# Reading a Mixed Surface: Greasy Patches Ringed by Charge

How does a small protein hold on to a surface that is greasy in the middle and charged around the edge? That is the problem posed by the target here, a type II secretion system protein from Loktanella sp. IMCC34160. Type II secretion systems carry folded proteins out across the outer membrane of many bacteria. The binder is a 94-residue minibinder that lays two of its helices, helix 1 and helix 3, against the site. Structures and outcomes alike are computed by models, so experiments could well show different binding.

Target sequence: MVVALMPALIGAARGPQERLRALERAEFARSFFDQAEVLGAFAATEGTYEDRFHYTLAASDQPSAGPSRFDSLVALTRLDMTVEDQVYGGRDSFTRVIAHER

Starting binder sequence: SEEDDFKALMALMARLVKQLERMLEAIDNGNPGFTHFNRAELEEAYDALSKVFDANRDDDDDDEDAIETILETILKVLRFLRKAREEEQEAAAA

In silico complex, binder last:
Amino acid sequence: MVVALMPALIGAARGPQERLRALERAEFARSFFDQAEVLGAFAATEGTYEDRFHYTLAASDQPSAGPSRFDSLVALTRLDMTVEDQVYGGRDSFTRVIAHER
Amino acid sequence: SEEDDFKALMALMARLVKQLERMLEAIDNGNPGFTHFNRAELEEAYDALSKVFDANRDDDDDDEDAIETILETILKVLRFLRKAREEEQEAAAA
């Protein structure tokens, strides 16, 4: 009886921590994307932030679904990012599309 | 079609409004790479773009004059952003 109850109690305590870790990975990615937008840094890169978040960034042209006359004037760059928490574990992928002058 | 062009530009404008909003927020949060960034000019661009977006948001008037005005507004903002980024990078390198 006791053995069957302990996994449920441990699982309940892990849920909020796992949600917190996921939020931390997402917030790192959001901050990184926001910085890239401000600085116009739309190139592939890789690194580790504060010995914790290992990230990779891929940059590619986003095809426009709209009329071709906009394609010569405005570029959409797709940023694909992976974030791995090397301290607490966990890995997520994030995507953002940034508009800029071609 | 003009309708398709209008919808594409409205979607692009909505994306750019969010981009500017995020940039202002990042500056306000004290990101250390932006000490020379001109927040007032960025906010002016945001306000101008938001005004055009709001004026057209619920409008189905998709004639070519509206399309050209929206496109010109988008390009003006993007050119401003490129110039502002170049100035920030130059200042940081000094």
């Amino acid at each position: 009886m006791v053995v069957a109850l302990m996994p449920a109690l441990i699982g309940a305590a892990r849920g909020p921590q796992e949600r917190l870790r996921a939020l931390e990975r997402a917030e790192f990615a959001r901050s990184f994307f926001d910085q890239a937008e401000v600085l116009g840094a739309f190139a592939a890169t890789e690194g580790t932030y504060e010995d914790r978040f290992h990230y990779t960034l891929a940059a590619s042209d986003q095809p426009s679904a709209g009329p071709s006359r906009f394609d010569s004037l405005v570029a959409l760059t797709r940023l694909d990012m992976t974030v791995e928490d090397q301290v607490y574990g966990g890995r997520d992928s994030f995507t953002r599309v940034i508009a800029h002058e071609r | 079609s003009e309708e398709d062009d209008f919808k594409a530009l409205m979607a692009l404008m909505a994306r750019l409004v969010k981009q500017l909003e995020r940039m202002l927020e990042a500056i306000d949060n004290g990101n250390p790479g932006f000490t020379h960034f001109n927040r007032a000019e960025l906010e002016e661009a945001y306000d101008a773009l938001s005004k055009v977006f709001d004026a057209n948001r619920d409008d189905d008037d998709d004639d070519e004059d509206a399309i050209e005005t929206i496109l010109e507004t988008i390009l003006k903002v993007l050119r401003f952003l490129r110039k502002a980024r170049e100035e920030e990078q130059e200042a940081a390198a000094a």

What does the site offer? The target's Val38, Leu39, Phe70, Leu73, Val74 and Leu76 supply nonpolar surface. Around them lie acidic residues (Asp34, Glu37, Glu101) and basic ones (Arg69, Arg96, Arg102). A binder must cover the first group without leaving the second unanswered. Each round below tests one or more replacements against the parent sequence, which changes only when a round outperforms it.

## 1. A26R + L71A + R82E

What happens when charge is added at one point of the interface and reversed at another? In the binder's helix 1, Ala26 only grazes the target's Asp34 and Val38. In helix 3, Leu71 rests on the target's Phe70, and Arg82 forms a salt bridge with its Glu101.

The combination is predicted to be neutral, and the parent sequence stays. Arg26 gains a salt bridge with Asp34 and a hydrogen bond to Ser31, while Ala71 keeps touching Phe70. Glu82 loses the salt bridge, as expected when acid faces acid. Gain and loss may roughly cancel, though the round cannot separate them.

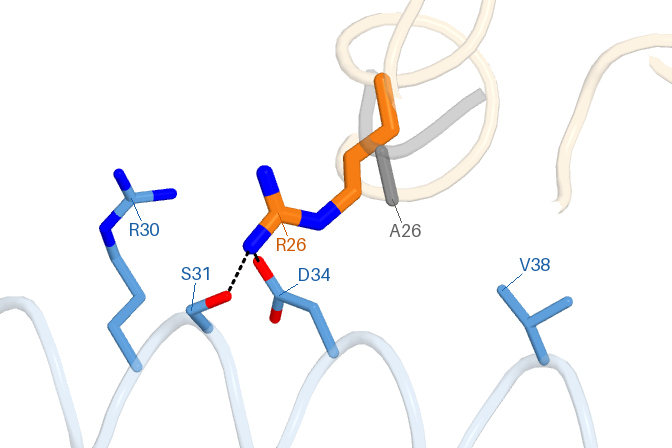
Close-up of A26R, with the old side chain in gray, the new one in orange and target residues Arg30, Ser31, Asp34 and Val38 in blue. Here and below, any dashes link polar atoms that lie close in one sampled model; the text counts only contacts that most of the models share.

## 2. L71E

Does position 71 need a greasy side chain at all? The binder's Leu71 lies against the target's Phe70, and this round puts an acid there, alone.

The replacement outperforms the parent sequence in silico and is carried forward. Glu71 still touches Phe70, and the binder's Leu9, Leu12 and Ile74 pick up contacts with Pro67 or Phe70. Yet Asp5 lets go of Phe70, and Glu64 loses its salt bridge with Arg69. The contacts shift more than they grow, so they don't settle the reason; an acid near the target's basic Arg69 is plausibly welcome.

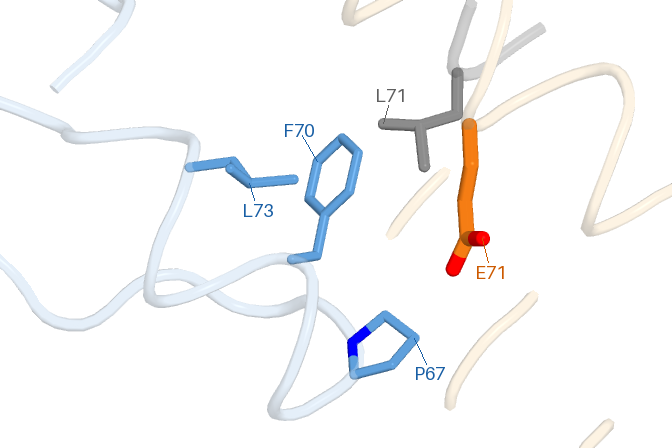
Close-up of L71E near target residues Pro67, Phe70 and Leu73.

## 3. R82Y

Can an aromatic ring do the work of a positive charge at position 82? In the parent sequence, the binder's Arg82 forms a salt bridge with the target's Glu101 and a hydrogen bond to the backbone of Arg102.

R82Y underperforms in silico, so Arg82 is kept. Tyr82 makes only slight contact with Glu101. The likely reason is charge: tyrosine is neutral and cannot replace the salt bridge.

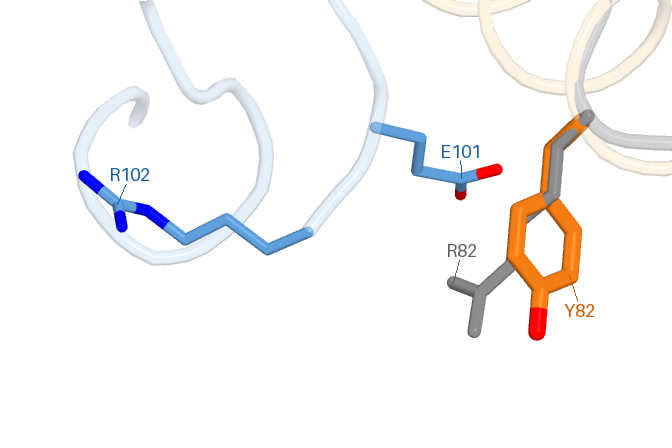
Close-up of R82Y near target residues Glu101 and Arg102.

## 4. L9F + Q19K + R22Y

How much change can helix 1 absorb at once? The binder's Leu9 sits on the target's Pro67 and Phe70. Gln19 touches Glu37, Ile98 and Ala99, with a hydrogen bond to the backbone of Ala99. Arg22 forms a salt bridge with Glu37 and lies along Arg96, despite the like charge.

The trio is predicted to be strongly deleterious, and the parent sequence stands. The model finds no placement of this variant that can be trusted, so there are no new contacts to interpret. Losing the charge of Arg22 may contribute, but the three replacements cannot be told apart.

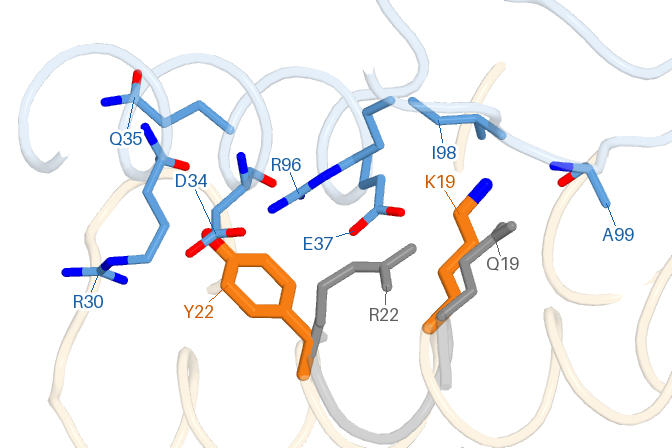
Close-up of Q19K and R22Y, the variant laid onto the earlier design's pose, with target residues Arg30, Asp34, Gln35, Glu37, Arg96, Ile98 and Ala99.

## 5. A8F + Q19L + A26W + Q89V

Would more nonpolar bulk grip this surface better? On helix 1, the binder's Ala8 touches the target's Ala65, Gln19 makes the contacts just described, and Ala26 grazes Asp34. On helix 3, Gln89 brushes Leu39.

The set underperforms by a wide margin in silico and is not adopted. Phe8 does gain broad contact with Gly66, Pro67, Phe70 and Val74, and Trp26 reaches Gln35. But Leu19 keeps only Glu37, Val89 touches nothing steadily, and Arg22 loses its contact with Arg96. One probable cost is that leucine's nonpolar side chain cannot make the hydrogen bond of Gln19.

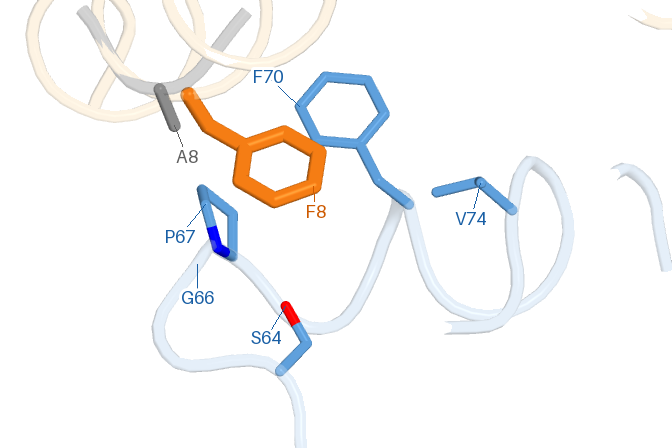
Close-up of A8F, the old binder laid onto the new pose, with target residues Ser64, Gly66, Pro67, Phe70 and Val74.

## 6. R85L

Is the arginine at position 85 valued for its length or for its polar end? Late in helix 3, the binder's Arg85 lies over the target's Val38, Leu39 and Gly40 and hydrogen-bonds to the backbone of Glu37 and Val38.

R85L is predicted to be deleterious, and Arg85 remains. Leu85 still covers Val38 and Leu39, but both hydrogen bonds are gone. That suggests the polar end matters, since the nonpolar contact largely survives.

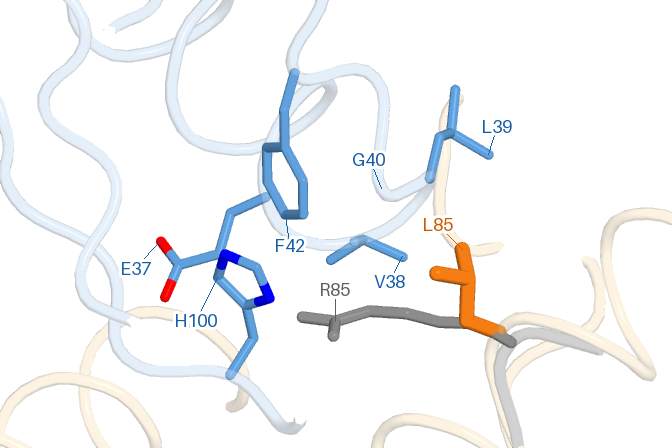
Close-up of R85L near target residues Glu37, Val38, Leu39, Gly40, Phe42 and His100.

## 7. D4N + A26N + L78F

What if a ring replaces leucine in helix 3 while two asparagines enter helix 1? The binder's Leu78 sits against the target's Val74 and His100. Ala26 grazes Asp34, and Asp4 has no steady contact.

Together the three outperform the parent sequence by a large margin in silico, and all are carried forward. Phe78 now touches Leu73, Val74, His100 and Glu101, and Asn26 hydrogen-bonds to Asp34. Asn4 still contacts nothing steadily. The larger aromatic surface of Phe78 probably helps, but no variant here isolates it.

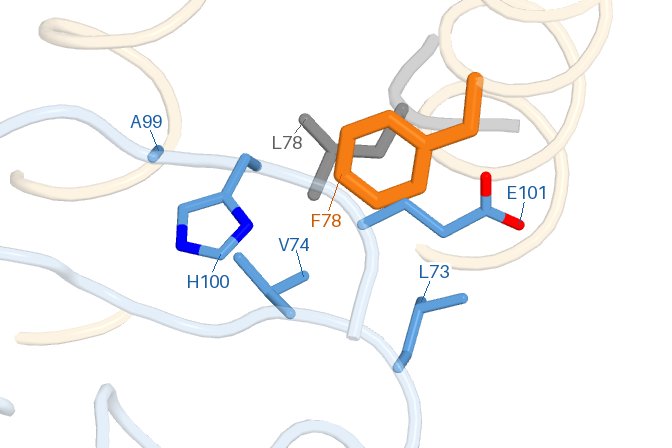
Close-up of L78F near target residues Leu73, Val74, Ala99, His100 and Glu101.

## 8. R15L + L16P + N26D + F78Y

How do four more replacements sit on this new parent sequence? In helix 1, the binder's Arg15 touches the target's Val97 and Ala99 and hydrogen-bonds to the backbone of Val97; Leu16 rests on Ala99, and Asn26 hydrogen-bonds to Asp34. In helix 3, Phe78 has the contacts just gained.

The set is predicted to be severely deleterious and is dropped. No reliable pose emerges, so the contacts explain nothing directly. Proline is a well-known helix breaker, which makes L16P a reasonable suspect, though not a proven one.

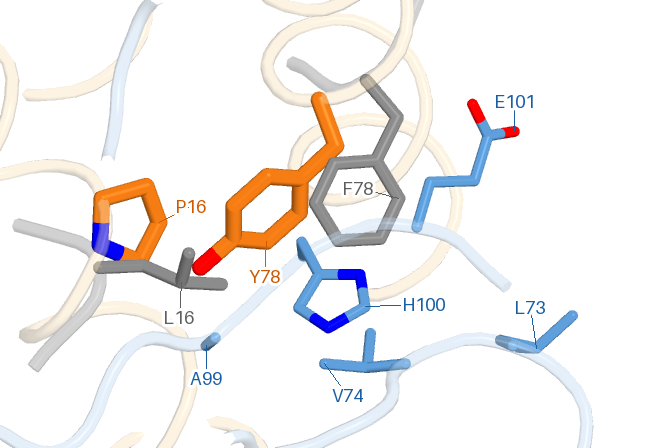
Close-up of F78Y and L16P near target residues Leu73, Val74, Ala99, His100 and Glu101.

## 9. L9F + E64V + I67V + R85M

Can the contacts around the target's Phe70 be reshaped while two polar anchors become nonpolar? The binder's Leu9 touches Pro67 and Phe70, and Ile67 touches Arg69 and Phe70. Glu64 forms a salt bridge with Arg69, and Arg85 hydrogen-bonds to the backbone of Leu39.

This round falls far short of the parent sequence in silico, which therefore stays. Phe9 keeps both of its contacts, but Val67 keeps only Arg69, Val64 has no steady contact, and Met85 merely rests on Leu39. Loss of the polar links is a likely factor, in unknown proportion.

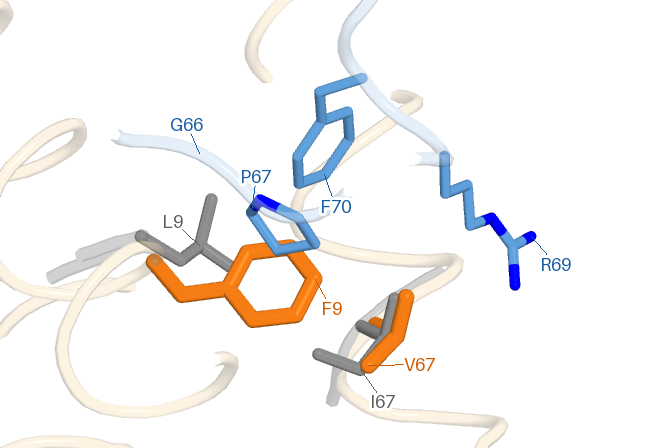
Close-up of L9F and I67V near target residues Gly66, Pro67, Arg69 and Phe70.

## 10. I74W

Is there room for the largest side chain at position 74? In helix 3, the binder's Ile74 lies between the target's Phe70 and Leu73, touching both.

I74W is predicted to be highly deleterious, and Ile74 is retained. Trp74 touches Phe70 and Val74, yet nearby Leu16 loses Ala99 and Leu75 loses Leu73. Tryptophan's bulk probably disturbs its neighbors more than its own contacts repay.

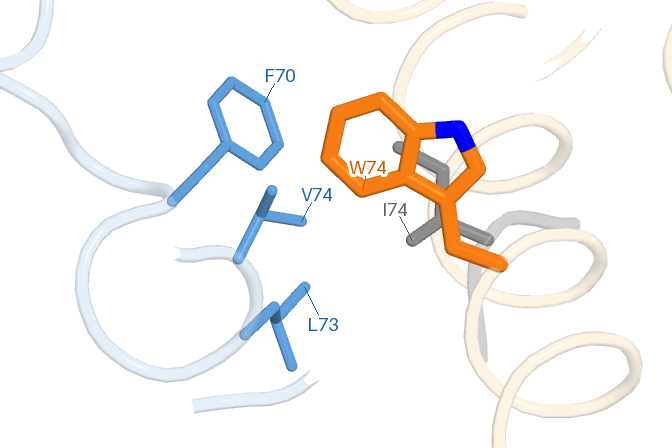
Close-up of I74W near target residues Phe70, Leu73 and Val74.

## 11. R22Q

Does position 22 need a full charge, or will a polar side chain do? In helix 1, the binder's Arg22 forms salt bridges with the target's Asp34 and Glu37 while lying against the like-charged Arg96.

The replacement underperforms badly in silico, so Arg22 stays. Gln22 has only marginal contact with Asp34 and Arg96. Glutamine is polar but uncharged, and losing both salt bridges is the likely cost.

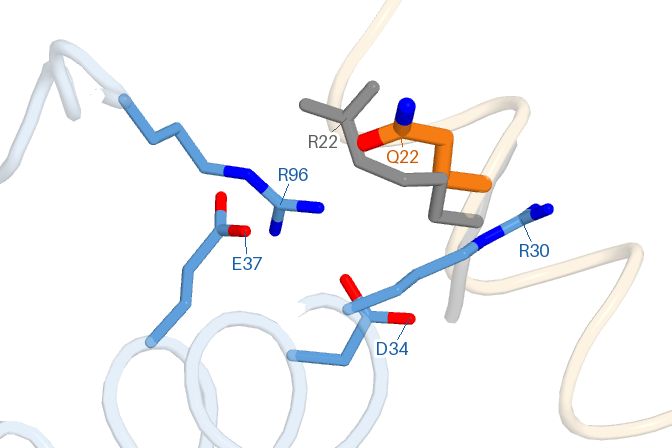
Close-up of R22Q near target residues Arg30, Asp34, Glu37 and Arg96.

## 12. F34V + E64L + E71K

What if the acids facing the target's Arg69 are removed, along with a ring in the loop? The binder's Glu64 and Glu71, both in helix 3, form salt bridges with Arg69, and Glu71 also touches Phe70. Phe34, in the loop after helix 1, covers Asp34, Gln35 and Val38.

The trio is predicted to be strongly deleterious and is not kept. The model offers no dependable pose to read. Lysine at 71 would set like charge near Arg69, a plausible part of the trouble, but the shares remain unknown.

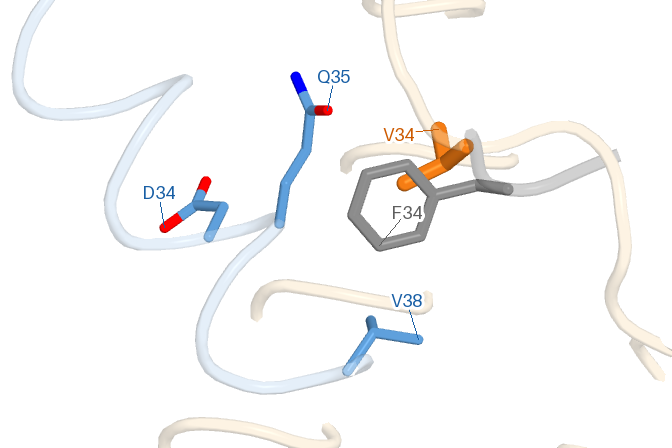
Close-up of F34V, the variant laid onto the earlier design's pose, with target residues Asp34, Gln35 and Val38.

## 13. A8K + L12V + F34H + D62V

Can a long basic side chain find a use at position 8? In helix 1, the binder's Ala8 skims the target's Ala65 and Gly66, while Leu12 sits on Val74. In the loops, Phe34 touches Asp34, Gln35 and Val38, and Asp62 touches nothing steadily.

The four together outperform the parent sequence in silico and are carried forward. Lys8 forms a salt bridge with Asp71, hydrogen-bonds to the backbone of Val74 and touches Ser68, despite like charge near Arg102. Val12 moves to Leu76, His34 keeps Asp34 and Val38, and Val62 stays out of contact. Opposite charges meeting at Asp71 probably help, though the credit belongs to the set.

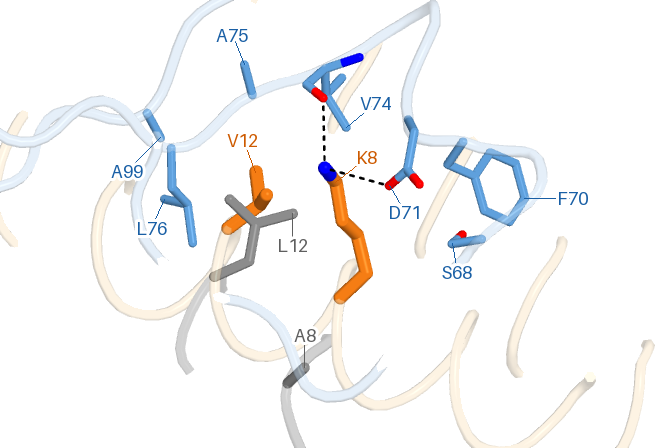
Close-up of A8K and L12V, the old binder laid onto the new pose, with target residues Ser68, Phe70, Asp71, Val74, Ala75, Leu76 and Ala99.

## 14. V17I + I74L + A92L

Do small nonpolar adjustments away from the main contacts matter? The binder's Val17, in helix 1, and Ala92, in helix 3, have no steady contact with the target. Ile74 now only skims Val74.

The round is predicted to be neutral, and the parent sequence is unchanged. Ile17, Leu74 and Leu92 all lack steady contacts. Elsewhere Lys8 gains Asp71 as a packing partner and Leu16 loses Ala99. Near-equal size and polarity fit so small an effect.

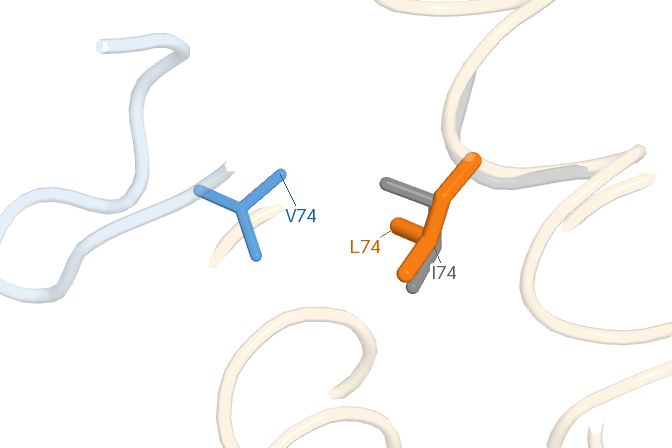
Close-up of I74L near target residue Val74.

## 15. S1T + N4L + R15H + F37Y

Can four contact positions change in kind without upsetting the interface? The binder's Ser1 grazes the target's Pro67. Asn4 touches Gly66 and hydrogen-bonds to the backbone of Pro67, Arg15 lies on Leu76 and Val97, and Phe37, in a loop, covers Val38.

In silico the set performs on a par with the parent sequence, which stays. Leu4 trades its hydrogen bond for contact with Ala65 and Gly66; His15 and Tyr37 keep their old partners, and Thr1 loses touch. The largely preserved contacts are consistent with the result, although opposing effects could be hidden.

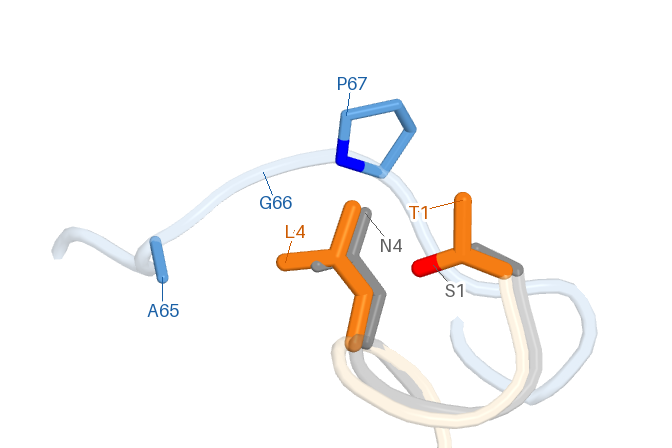
Close-up of N4L and S1T near target residues Ala65, Gly66 and Pro67.

## 16. Q19N

Does it matter how far the amide at position 19 reaches? Midway along helix 1, the binder's Gln19 touches the target's Glu37, Ile98 and Ala99 and hydrogen-bonds to the backbone of Ala99. Asparagine carries the same group on a shorter side chain.

Q19N is predicted to be markedly deleterious, and Gln19 is kept. Asn19 touches only Glu37, and the whole binder shifts, costing Asn4 its contacts with Gly66 and Pro67. The shorter reach is the probable cause, as the chemistry is otherwise alike.

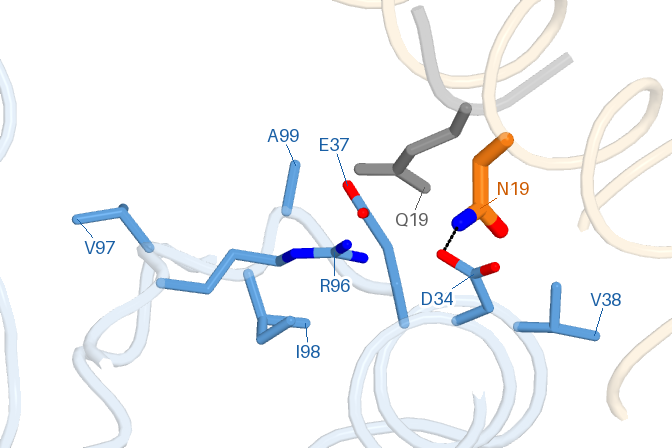
Close-up of Q19N near target residues Asp34, Glu37, Val38, Arg96, Val97, Ile98 and Ala99.

## 17. E87A

What does a charged residue contribute when it faces away from the target? The binder's Glu87, in helix 3, has no steady contact.

The replacement is predicted to be neutral, and the parent sequence remains. Ala87 makes no steady contact either, which fits the lack of effect.

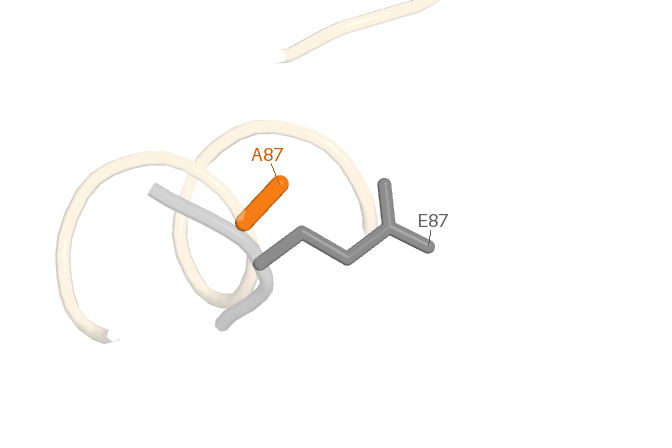
Close-up of E87A, where no target residue is close enough to be drawn.

## 18. R15L + Q19L + M23I + E71G

Can helix 1 turn more nonpolar while helix 3 gives up an acid? The binder's Arg15 touches the target's Leu76 and Val97, Gln19 has its hydrogen bond and three neighbors, and Met23 covers Glu37 and Val38. Glu71 rests on Phe70.

The combination underperforms in silico and is set aside. Leu15 touches Val97 and Ala99, but Leu19 keeps only Glu37, Ile23 just reaches Val38, and Gly71 contacts nothing steadily. Losing the hydrogen bond of Gln19 is one likely cost among several possible ones.

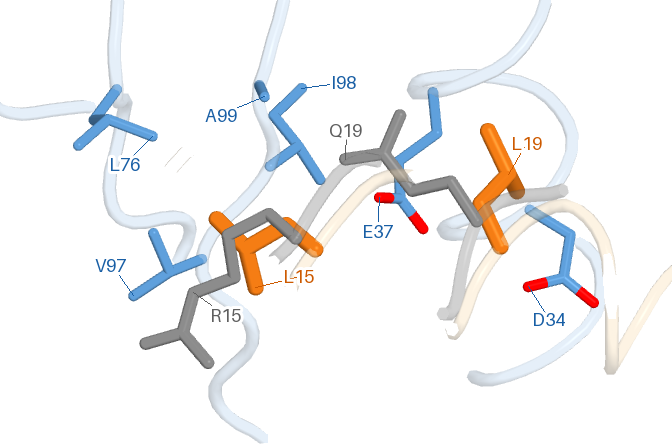
Close-up of R15L and Q19L near target residues Asp34, Glu37, Leu76, Val97, Ile98 and Ala99.

## Which sequence stands at the end?

The overall best is the parent sequence set in round 13. It carries D4N, A8K, L12V, A26N, F34H, D62V, L71E and L78F, and is predicted to be far better than the starting design, with a confidently modelled interface.

Final binder sequence: SEENDFKKLMAVMARLVKQLERMLENIDNGNPGHTHFNRAELEEAYDALSKVFDANRDDDDVDEDAIETIEETILKVFRFLRKAREEEQEAAAA

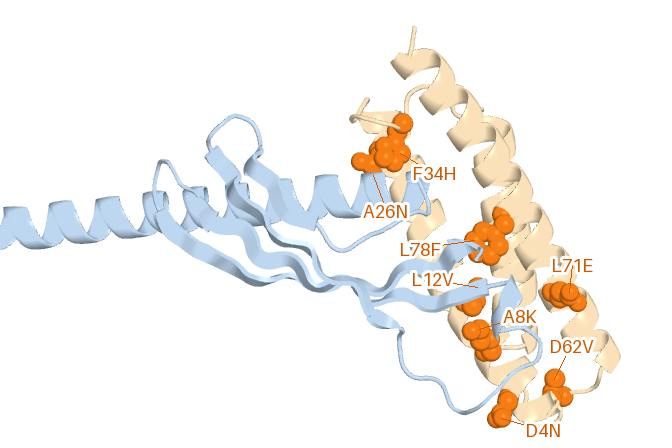
The whole final complex, with the target in pale blue, the binder in pale orange and the side chains that differ from the start as orange spheres.

## What does this target want from a binder?

The predictions favor polar anchors of the right length and charge around a nonpolar core. The clearest evidence comes from single replacements. Position 19 wants glutamine, long enough to reach the backbone of the target's Ala99: asparagine fails alone, and lysine and leucine appear only in losing sets. Position 22 wants arginine to answer Asp34 and Glu37. Position 85 favors arginine over leucine for its hydrogen bonds to the target's backbone. Position 82 favors arginine over tyrosine beside Glu101, although glutamate there is tolerated within a neutral set.

Near the target's Arg69, an acid at 71 is predicted to help, and Glu64 looks worth keeping, though it is only ever replaced in company. In the core, position 74 suits a mid-sized nonpolar side chain and should not receive tryptophan. Phenylalanine at 78, asparagine at 26 and lysine at 8 all arrive in winning sets and make fitting contacts, but their separate worth is untested.

What should a designer avoid? The predictions warn against trading anchoring polar groups for grease, crowding the core, and placing proline within a contact helix, the last resting on one mixed round. Positions without target contact, such as 87, appear free to vary.